The starting design is an antibody Fv modelled against a putative bacterial pterin-4-alpha-carbinolamine dehydratase, with its heavy-chain CDR3 lying along a strand of the target. All structures here are computed, and every statement about binding rests on prediction rather than measurement.

Target: MKALSEKQINEKLNEFEGWDYHEGALHTIFEFEDFKEAFSAMTRIAFEAEKMQHHPEWSNVYNSLEIYLSTHDADGVTEKDFELAKIIDDLIG

Starting design: VH: EVQLVQSGAEVKKPGSSVKVSCKASGRTHLKYFIHWVRQAPGQGLEWIGEIRDSNGDTKYNQKFKDRATLTVDKSTSTAYMELSSLRSEDTAVYYCARRPMTNNNRYFRVWGQGTLVTVSS VL: DIQMTQSPSSVSASVGDRVTITCKASQSIYYYLAWYQQKPGKSPKLLIYKGNILQSGVPSRFSDSGSGTDFTLTISSLQPEDFATYFCQQGYSDIFTFGGGTKVEIK

Structure prediction before any mutation:
Amino acid sequence: MKALSEKQINEKLNEFEGWDYHEGALHTIFEFEDFKEAFSAMTRIAFEAEKMQHHPEWSNVYNSLEIYLSTHDADGVTEKDFELAKIIDDLIG
Amino acid sequence: EVQLVQSGAEVKKPGSSVKVSCKASGRTHLKYFIHWVRQAPGQGLEWIGEIRDSNGDTKYNQKFKDRATLTVDKSTSTAYMELSSLRSEDTAVYYCARRPMTNNNRYFRVWGQGTLVTVSS
Amino acid sequence: DIQMTQSPSSVSASVGDRVTITCKASQSIYYYLAWYQQKPGKSPKLLIYKGNILQSGVPSRFSDSGSGTDFTLTISSLQPEDFATYFCQQGYSDIFTFGGGTKVEIK
Repeated sequence: MKALSEKQINEKLNEFEGWDYHEGALHTIFEFEDFKEAFSAMTRIAFEAEKMQHHPEWSNVYNSLEIYLSTHDADGVTEKDFELAKIIDDLIG
Repeated sequence: EVQLVQSGAEVKKPGSSVKVSCKASGRTHLKYFIHWVRQAPGQGLEWIGEIRDSNGDTKYNQKFKDRATLTVDKSTSTAYMELSSLRSEDTAVYYCARRPMTNNNRYFRVWGQGTLVTVSS
Repeated sequence: DIQMTQSPSSVSASVGDRVTITCKASQSIYYYLAWYQQKPGKSPKLLIYKGNILQSGVPSRFSDSGSGTDFTLTISSLQPEDFATYFCQQGYSDIFTFGGGTKVEIK
């Protein structure tokens, strides 16, 4: 699996709202209504991440969920990262 | 792909109210903040407020808090801005805009076409 | 509210000129700044966000510099399609505010 170039990443990001390319990863900071909504979202994402065997780097404080997606074996962003980003958007949105 | 389509121009008398609609076209159920911004003729942009489309939570510019009401109808994917006690200085183009529910994206990529509201005595 | 002071209010320029527009916040907004272009009768169009990131499809002649309170939009070589009004916007506070606008006119 090969890392995408920054140009390829930016072109693909045109199909997304709320994600950017930051520190070598796809990045977002979701703002939920409260902690219960943030935690519920994390739980749903965790099941899908485990199913595809591709896991986010993330942190949660109260209603805020910060997510970084990258592929360690490729040392960068791959198609798998975009696939997970779309799944996350579909679950949350 | 997604567009925000606003209701048509309106002419109103002082003291009345106006309700402008903003409908998301296309097939989307994404959760967003919908914002309202106005622009008087020859003037700059003035933020009115925002509404979280998933639960209807609002924040208002203090200037409009007593006269503006933002609502959403989730079944039609339509947001509304109602402005009451209209005055001639409320004559402006009213825009809706949207942003995702993310704190790293606090700017507006998608705008409606604008709705001219004219308040004449 | 965070006041956004934009200058100049207008500038007359020729095709090929370098144009600079400044935006000053009344307090630090860190990198929560966006720039918009607006042509007559049209909605604003996002040019730059996060203080320096070009929106997709925006020509590279547009750039931004600054952080905190002082920001500058630069058009390195003005083109005919760049004659428009430009606005800055802060998104740091819960109350969003815009600069007063800068009209770029043909000389």

Binder residues carry H: or L: for the heavy or light chain and are numbered sequentially along each; target residues have no prefix. H:M101 and H:N103 pair backbone to backbone with E31 and I29, while H:N104 hydrogen-bonds to D20 and the backbones of G18 and I29. Around them, salt bridges join H:R52 to E31, H:R98 to E17 and L:K50 to D20. Each mutant is made from, and compared with, the best design so far, called the template.

If you make H:F33→R and L:S56→Y, predicted binding goes down. The arginine forms a salt bridge with E31, but H:M101 loses its backbone bond to that residue. The tyrosine rests against E11 and N14 without serine's hydrogen bond to N14. The lost bonds may outweigh the new charge pair.

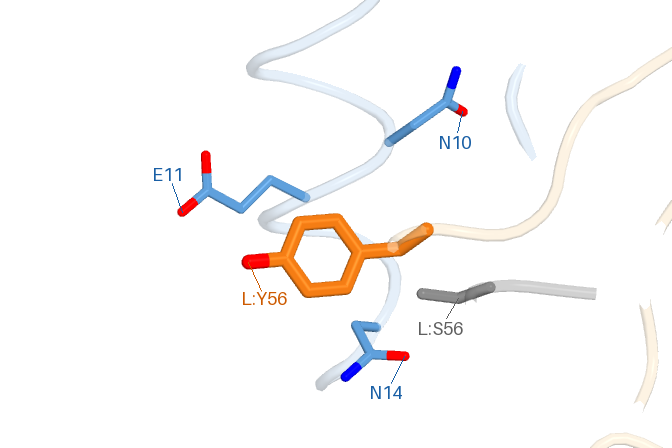
L:S56→Y, with the old side chain gray, the new one orange, and target residues N10, E11 and N14 blue. These views use one predicted model apiece and draw its polar contacts as dashes; the text follows the consensus of the predictions, so the two can differ.

With H:L30→F, H:K31→L and H:T102→E, the binder is predicted to hold the target far less firmly. No reliable pose emerges. H:T102 fits against G18, I29 and F30 in the template, where a longer, charged side chain may be unwelcome, though the other mutations also alter contacting residues, both beside G93.

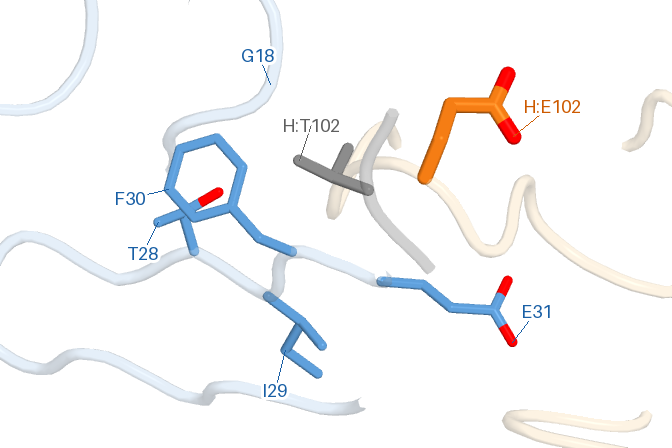
H:T102→E beside G18, I29 and F30.

In terms of predicted binding, H:K31→R with H:N103→R is an improvement over the template. H:R103 keeps the backbone bond to I29 and adds packing there, while H:R31 only grazes I92 and G93. Extra positive charge may suit this acidic surface, although H:R52 loses its salt bridge. This mutant becomes the template.

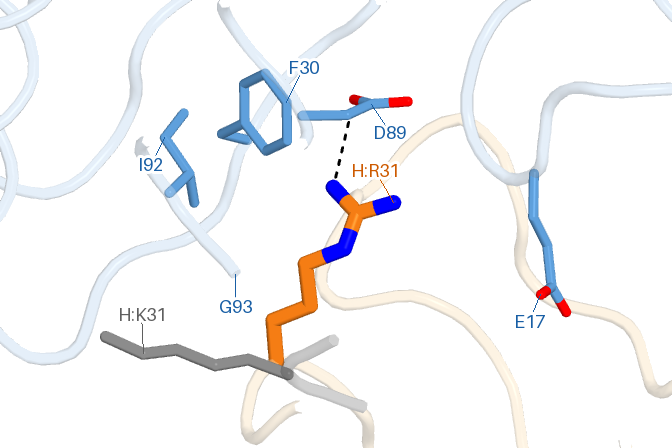
H:K31→R near I92 and G93.

With H:H29→L, H:R98→K and H:R106→H in place, predicted binding falls sharply. The binder cannot be placed with confidence. In the template, H:H29 touches G93, H:R106 brushes E31 and H:R98 pairs with E17. Lysine keeps the charge but may lack arginine's reach, a possibility this triple mutant cannot isolate.

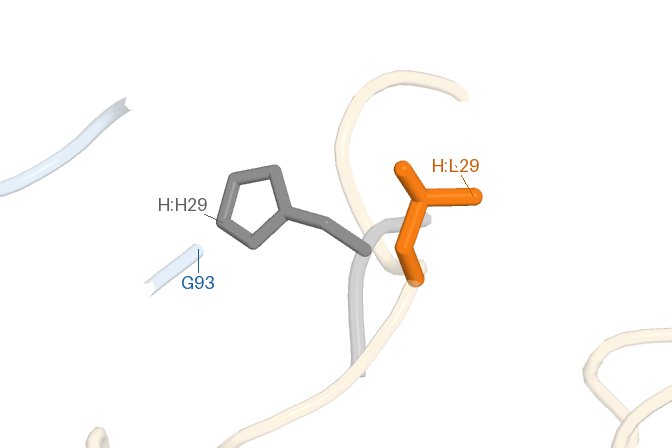
H:H29→L beside G93.

If you make H:H29→F, H:R31→K and H:R52→S, modelled binding goes down steeply. The binder shifts, leaving H:F29 skimming K86, D89 and D90 and H:K31 without a partner. Serine seems too short to replace arginine's bonds to the E31 and F32 backbone, and neighbouring H:S54 loses its bond to E33.

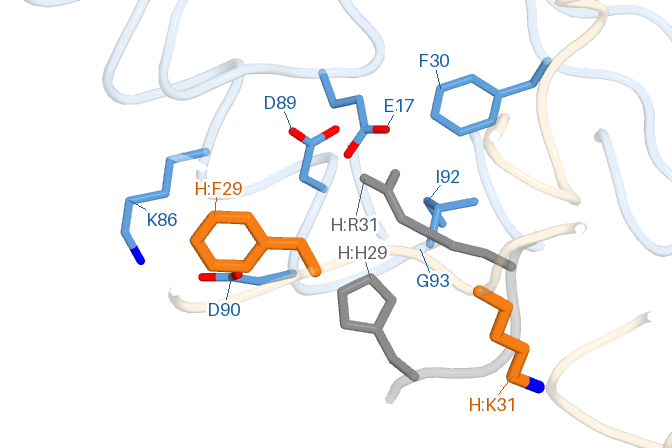
H:H29→F and H:R31→K with K86, D89, D90, I92 and G93.

With H:N55→D, H:D57→E and L:Y30→D, the binder is expected to hold the target more firmly. The contacts hardly explain it: H:D55 brings a like charge close to E33, and the other two positions make no lasting contact. Nearby, H:R52 trades its bonds to the target's backbone for a restored salt bridge with E31. All three mutations pass into the template.

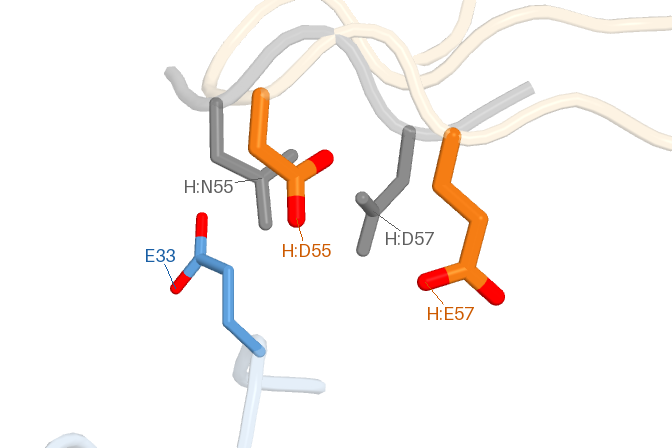
H:N55→D and H:D57→E, shown with E33.

For computed binding, combining H:S54→I, H:R98→S and H:R109→N is a long step backward. The pose becomes uncertain. Isoleucine cannot supply serine's hydrogen bond to E33, and two arginines disappear from beside E17, one of them its salt-bridge partner. Both acidic residues are probably left poorly matched.

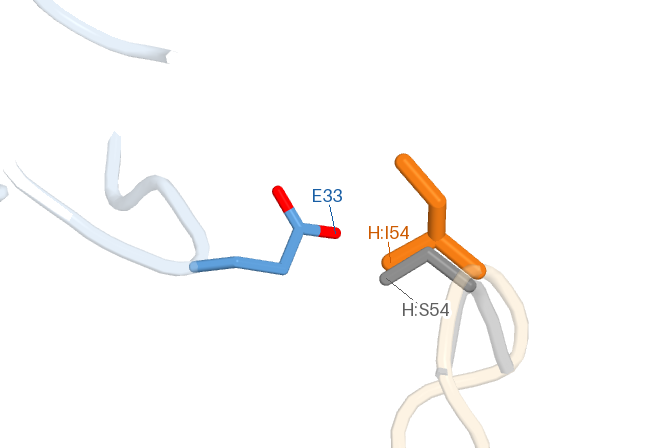
H:S54→I near E33, with the mutant laid onto the template's pose.

With H:Y32→H, H:D55→K and H:T102→S in place, predicted binding falls a long way. No dependable pose results, even though lysine might seem a better neighbour for E33. Histidine may miss tyrosine's hydrogen bond to E17, and serine lacks a methyl group that could help threonine fit against I29 and F30.

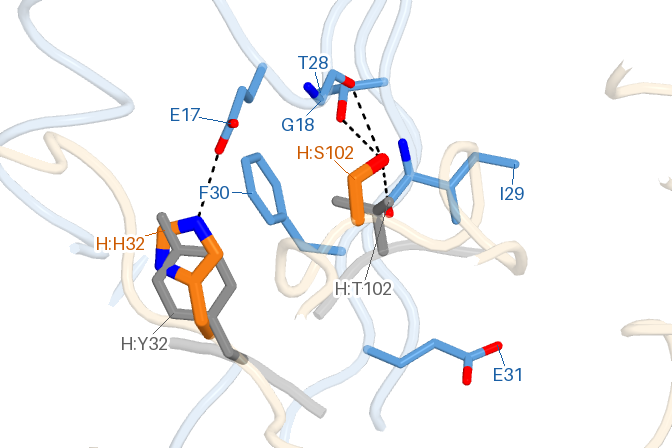
H:T102→S and H:Y32→H with E17, I29 and F30.

If you make H:L30→F and L:K50→Q, expected binding goes down markedly. Where leucine hardly reaches the target, phenylalanine lies against G18, W19 and F30 in a shifted pose. Glutamine gives up the salt bridge to D20, and those of H:R31 and H:R52 vanish too. The added packing apparently cannot repay these losses.

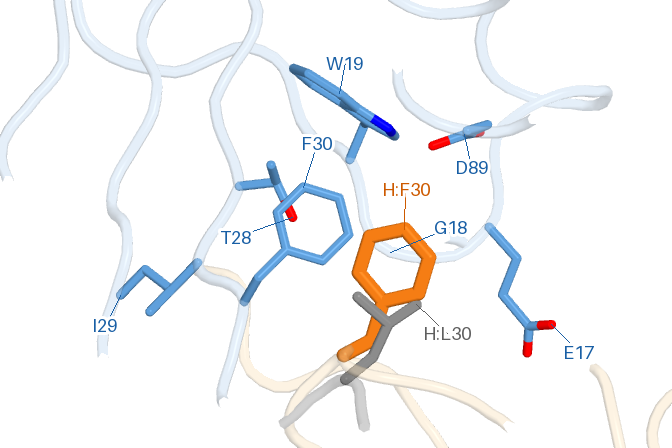
H:L30→F with G18, W19 and F30, the template laid onto the mutant's pose.

With H:R31→K, H:R52→D and H:N104→D, the modelled binder holds the target much less firmly. It adopts a different pose. H:D52 has none of arginine's contacts with E31 and E33, while H:D104 loses the bonds to G18 and I29 and sits near the like-charged D20. Repulsion at both sites is a plausible cause.

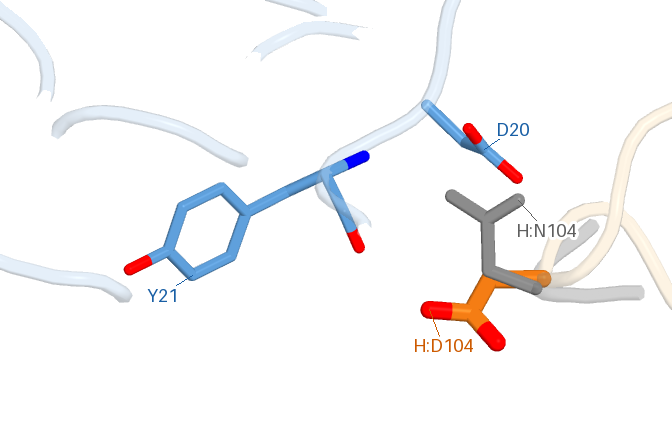
H:N104→D with D20 and Y21, the template laid onto the mutant's pose.

In terms of predicted binding, H:P100→N, H:T102→D and H:R103→K together are a large step backward. The binder sits differently: proline's packing on E17 and G18 is largely gone, residue H:102 moves from I29 and F30 to D20 and H27, and H:K103 makes no backbone bond to I29. The loop seems to lose its alignment with the strand.

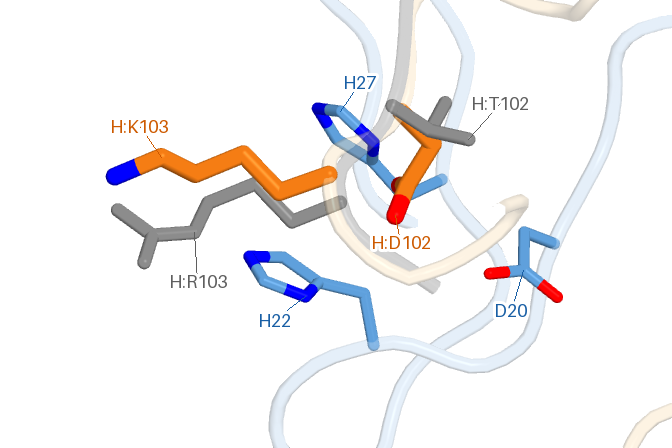
H:T102→D and H:R103→K with D20, H22 and H27, the template laid onto the mutant's pose.

With H:R31→E and H:N105→Q in place, computed binding falls steeply. No trustworthy pose is found. In the current template, H:R31 lies on F32 and I92 and pairs with E33, so reversing its charge probably turns attraction into repulsion. The longer glutamine may also crowd G18.

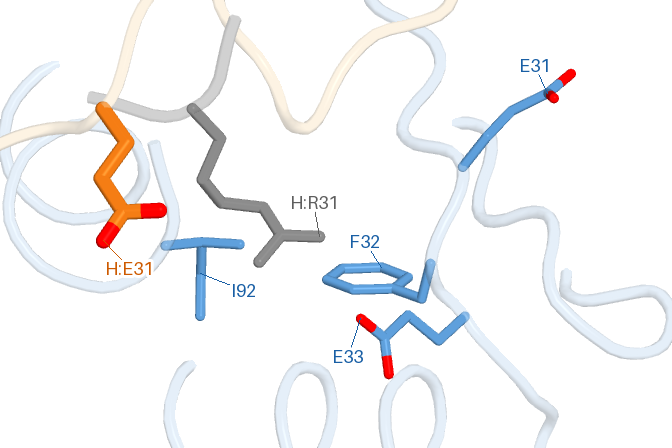
H:R31→E with E31, F32, E33 and I92.

If you make H:R27→Y and H:R52→E, predicted binding goes down sharply. Position H:27 only brushes the target before and after, which makes the charge reversal the likelier cause. H:E52 abandons E31 and E33, and H:R31, H:S54 and H:D55 also lose interactions with E33.

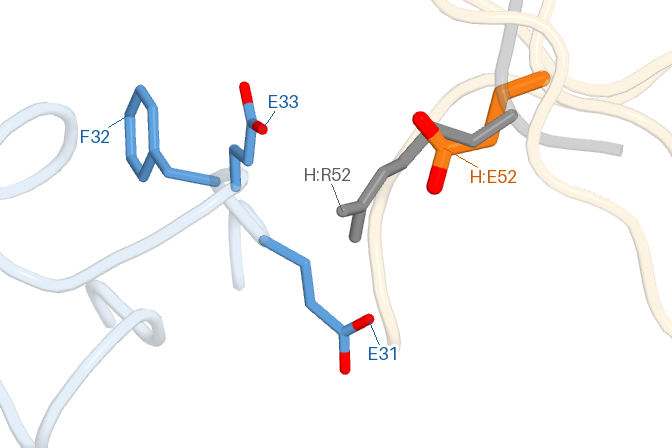
H:R52→E with E31, F32 and E33.

With H:R27→L, H:F33→Y and H:N104→S, the binder is predicted to hold the target less firmly. Tyrosine adds a hydrogen bond to E31, but H:R52 loses its salt bridge there. Serine keeps the bond to I29 and drops those to G18 and D20, suggesting that it cannot span the site as asparagine's amide does.

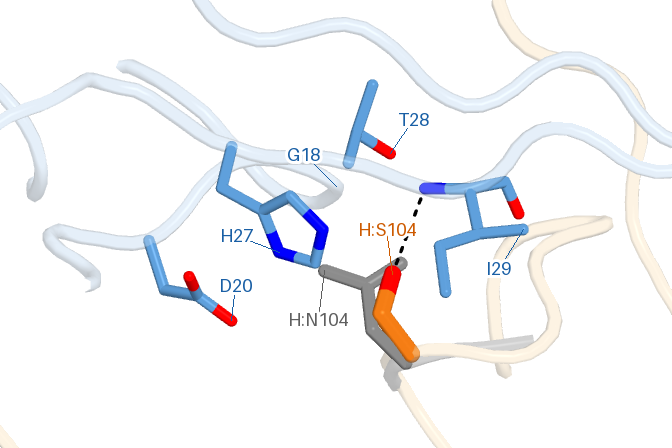
H:N104→S with G18, D20 and I29.

For modelled binding, the combination of H:H29→S, H:N105→T and L:F96→W improves on the template. The new side chains offer little explanation, since serine grazes G93, threonine grazes G18 and tryptophan has no consistent contact. The benefit may be indirect: H:T102 regains packing on G18, L:K50 settles against D20 and L:S56 again bonds to N14. This mutant becomes the template.

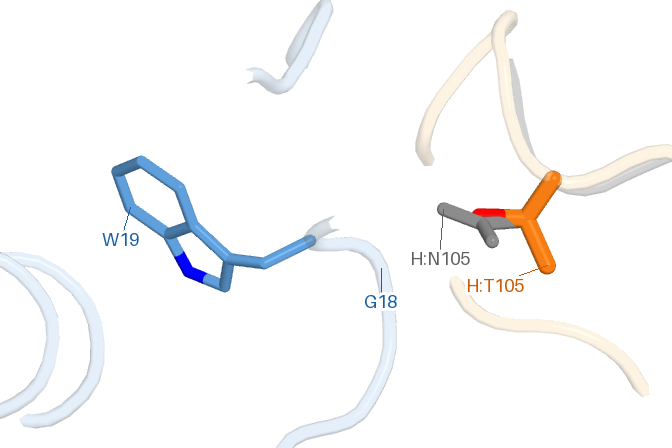
H:N105→T near G18 and W19.

With H:S29→Q, H:R31→Y and H:Y32→R in place, expected binding falls greatly. Glutamine, like serine, just reaches G93, but neither H:Y31 nor H:R32 engages the target. The swap forfeits arginine's salt bridge to E33 and tyrosine's hydrogen bond to E17, so placement appears to matter even when net charge is unchanged.

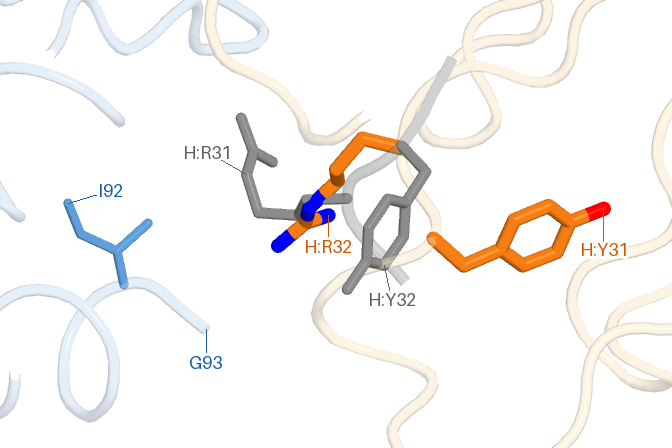
H:R31→Y and H:Y32→R with I92 and G93, the template laid onto the mutant's pose.

If you make H:P100→F, H:N104→A and L:S56→F, predicted binding goes down heavily. H:F100 adds contact with F30, but alanine loses all of asparagine's hydrogen bonds and merely rests on T28, while L:F56 touches N14 without bonding. Nonpolar contact seems a poor substitute for these polar links.

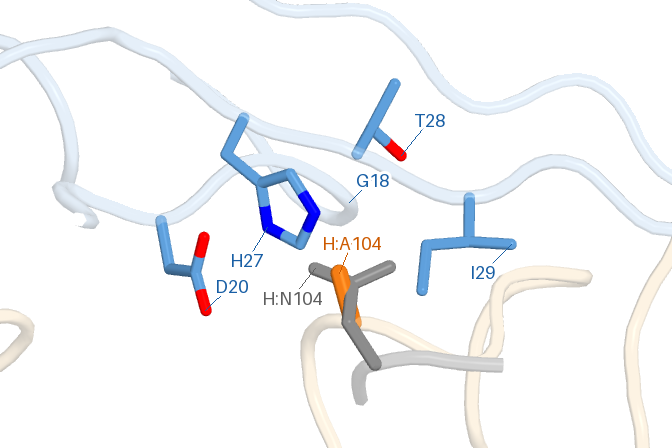
H:N104→A with G18, D20, T28 and I29.

The best design of the series carries H:H29→S, H:K31→R, H:N55→D, H:D57→E, H:N103→R, H:N105→T, L:Y30→D and L:F96→W. It has a confidently modelled interface and is predicted to bind far better than the start.

Final design: VH: EVQLVQSGAEVKKPGSSVKVSCKASGRTSLRYFIHWVRQAPGQGLEWIGEIRDSDGETKYNQKFKDRATLTVDKSTSTAYMELSSLRSEDTAVYYCARRPMTRNTRYFRVWGQGTLVTVSS VL: DIQMTQSPSSVSASVGDRVTITCKASQSIDYYLAWYQQKPGKSPKLLIYKGNILQSGVPSRFSDSGSGTDFTLTISSLQPEDFATYFCQQGYSDIWTFGGGTKVEIK

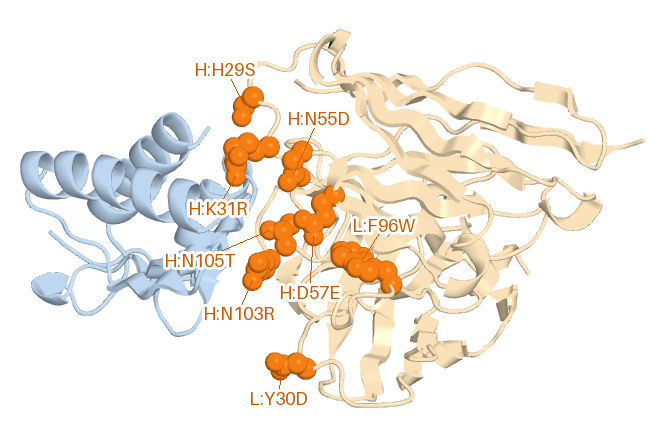
The final complex, with the target pale blue, the binder pale orange, and side chains that differ from the start as orange spheres.

The predictions favor a binder whose heavy-chain CDR3 pairs with the target strand, through the backbones of H:M101 and H:R103 at E31 and I29. The preferred loop has proline at H:100 against E17 and G18, threonine at H:102 against I29 and F30, and asparagine at H:104 linking G18, D20 and I29.

Around this core, they favor positive side chains placed to meet the target's acids: H:R31 at E33, H:R52 and H:R103 at E31, H:R98 at E17 and L:K50 at D20. Hydroxyl-bearing H:Y32, H:S54 and L:S56 add hydrogen bonds to E17, E33 and N14. Because every mutant combines changes, each preference remains an inference. The predictions argue against acidic residues at H:31, H:52, H:102 and H:104, although one is tolerated at H:55, and against exchanging hydrogen bonds for nonpolar bulk.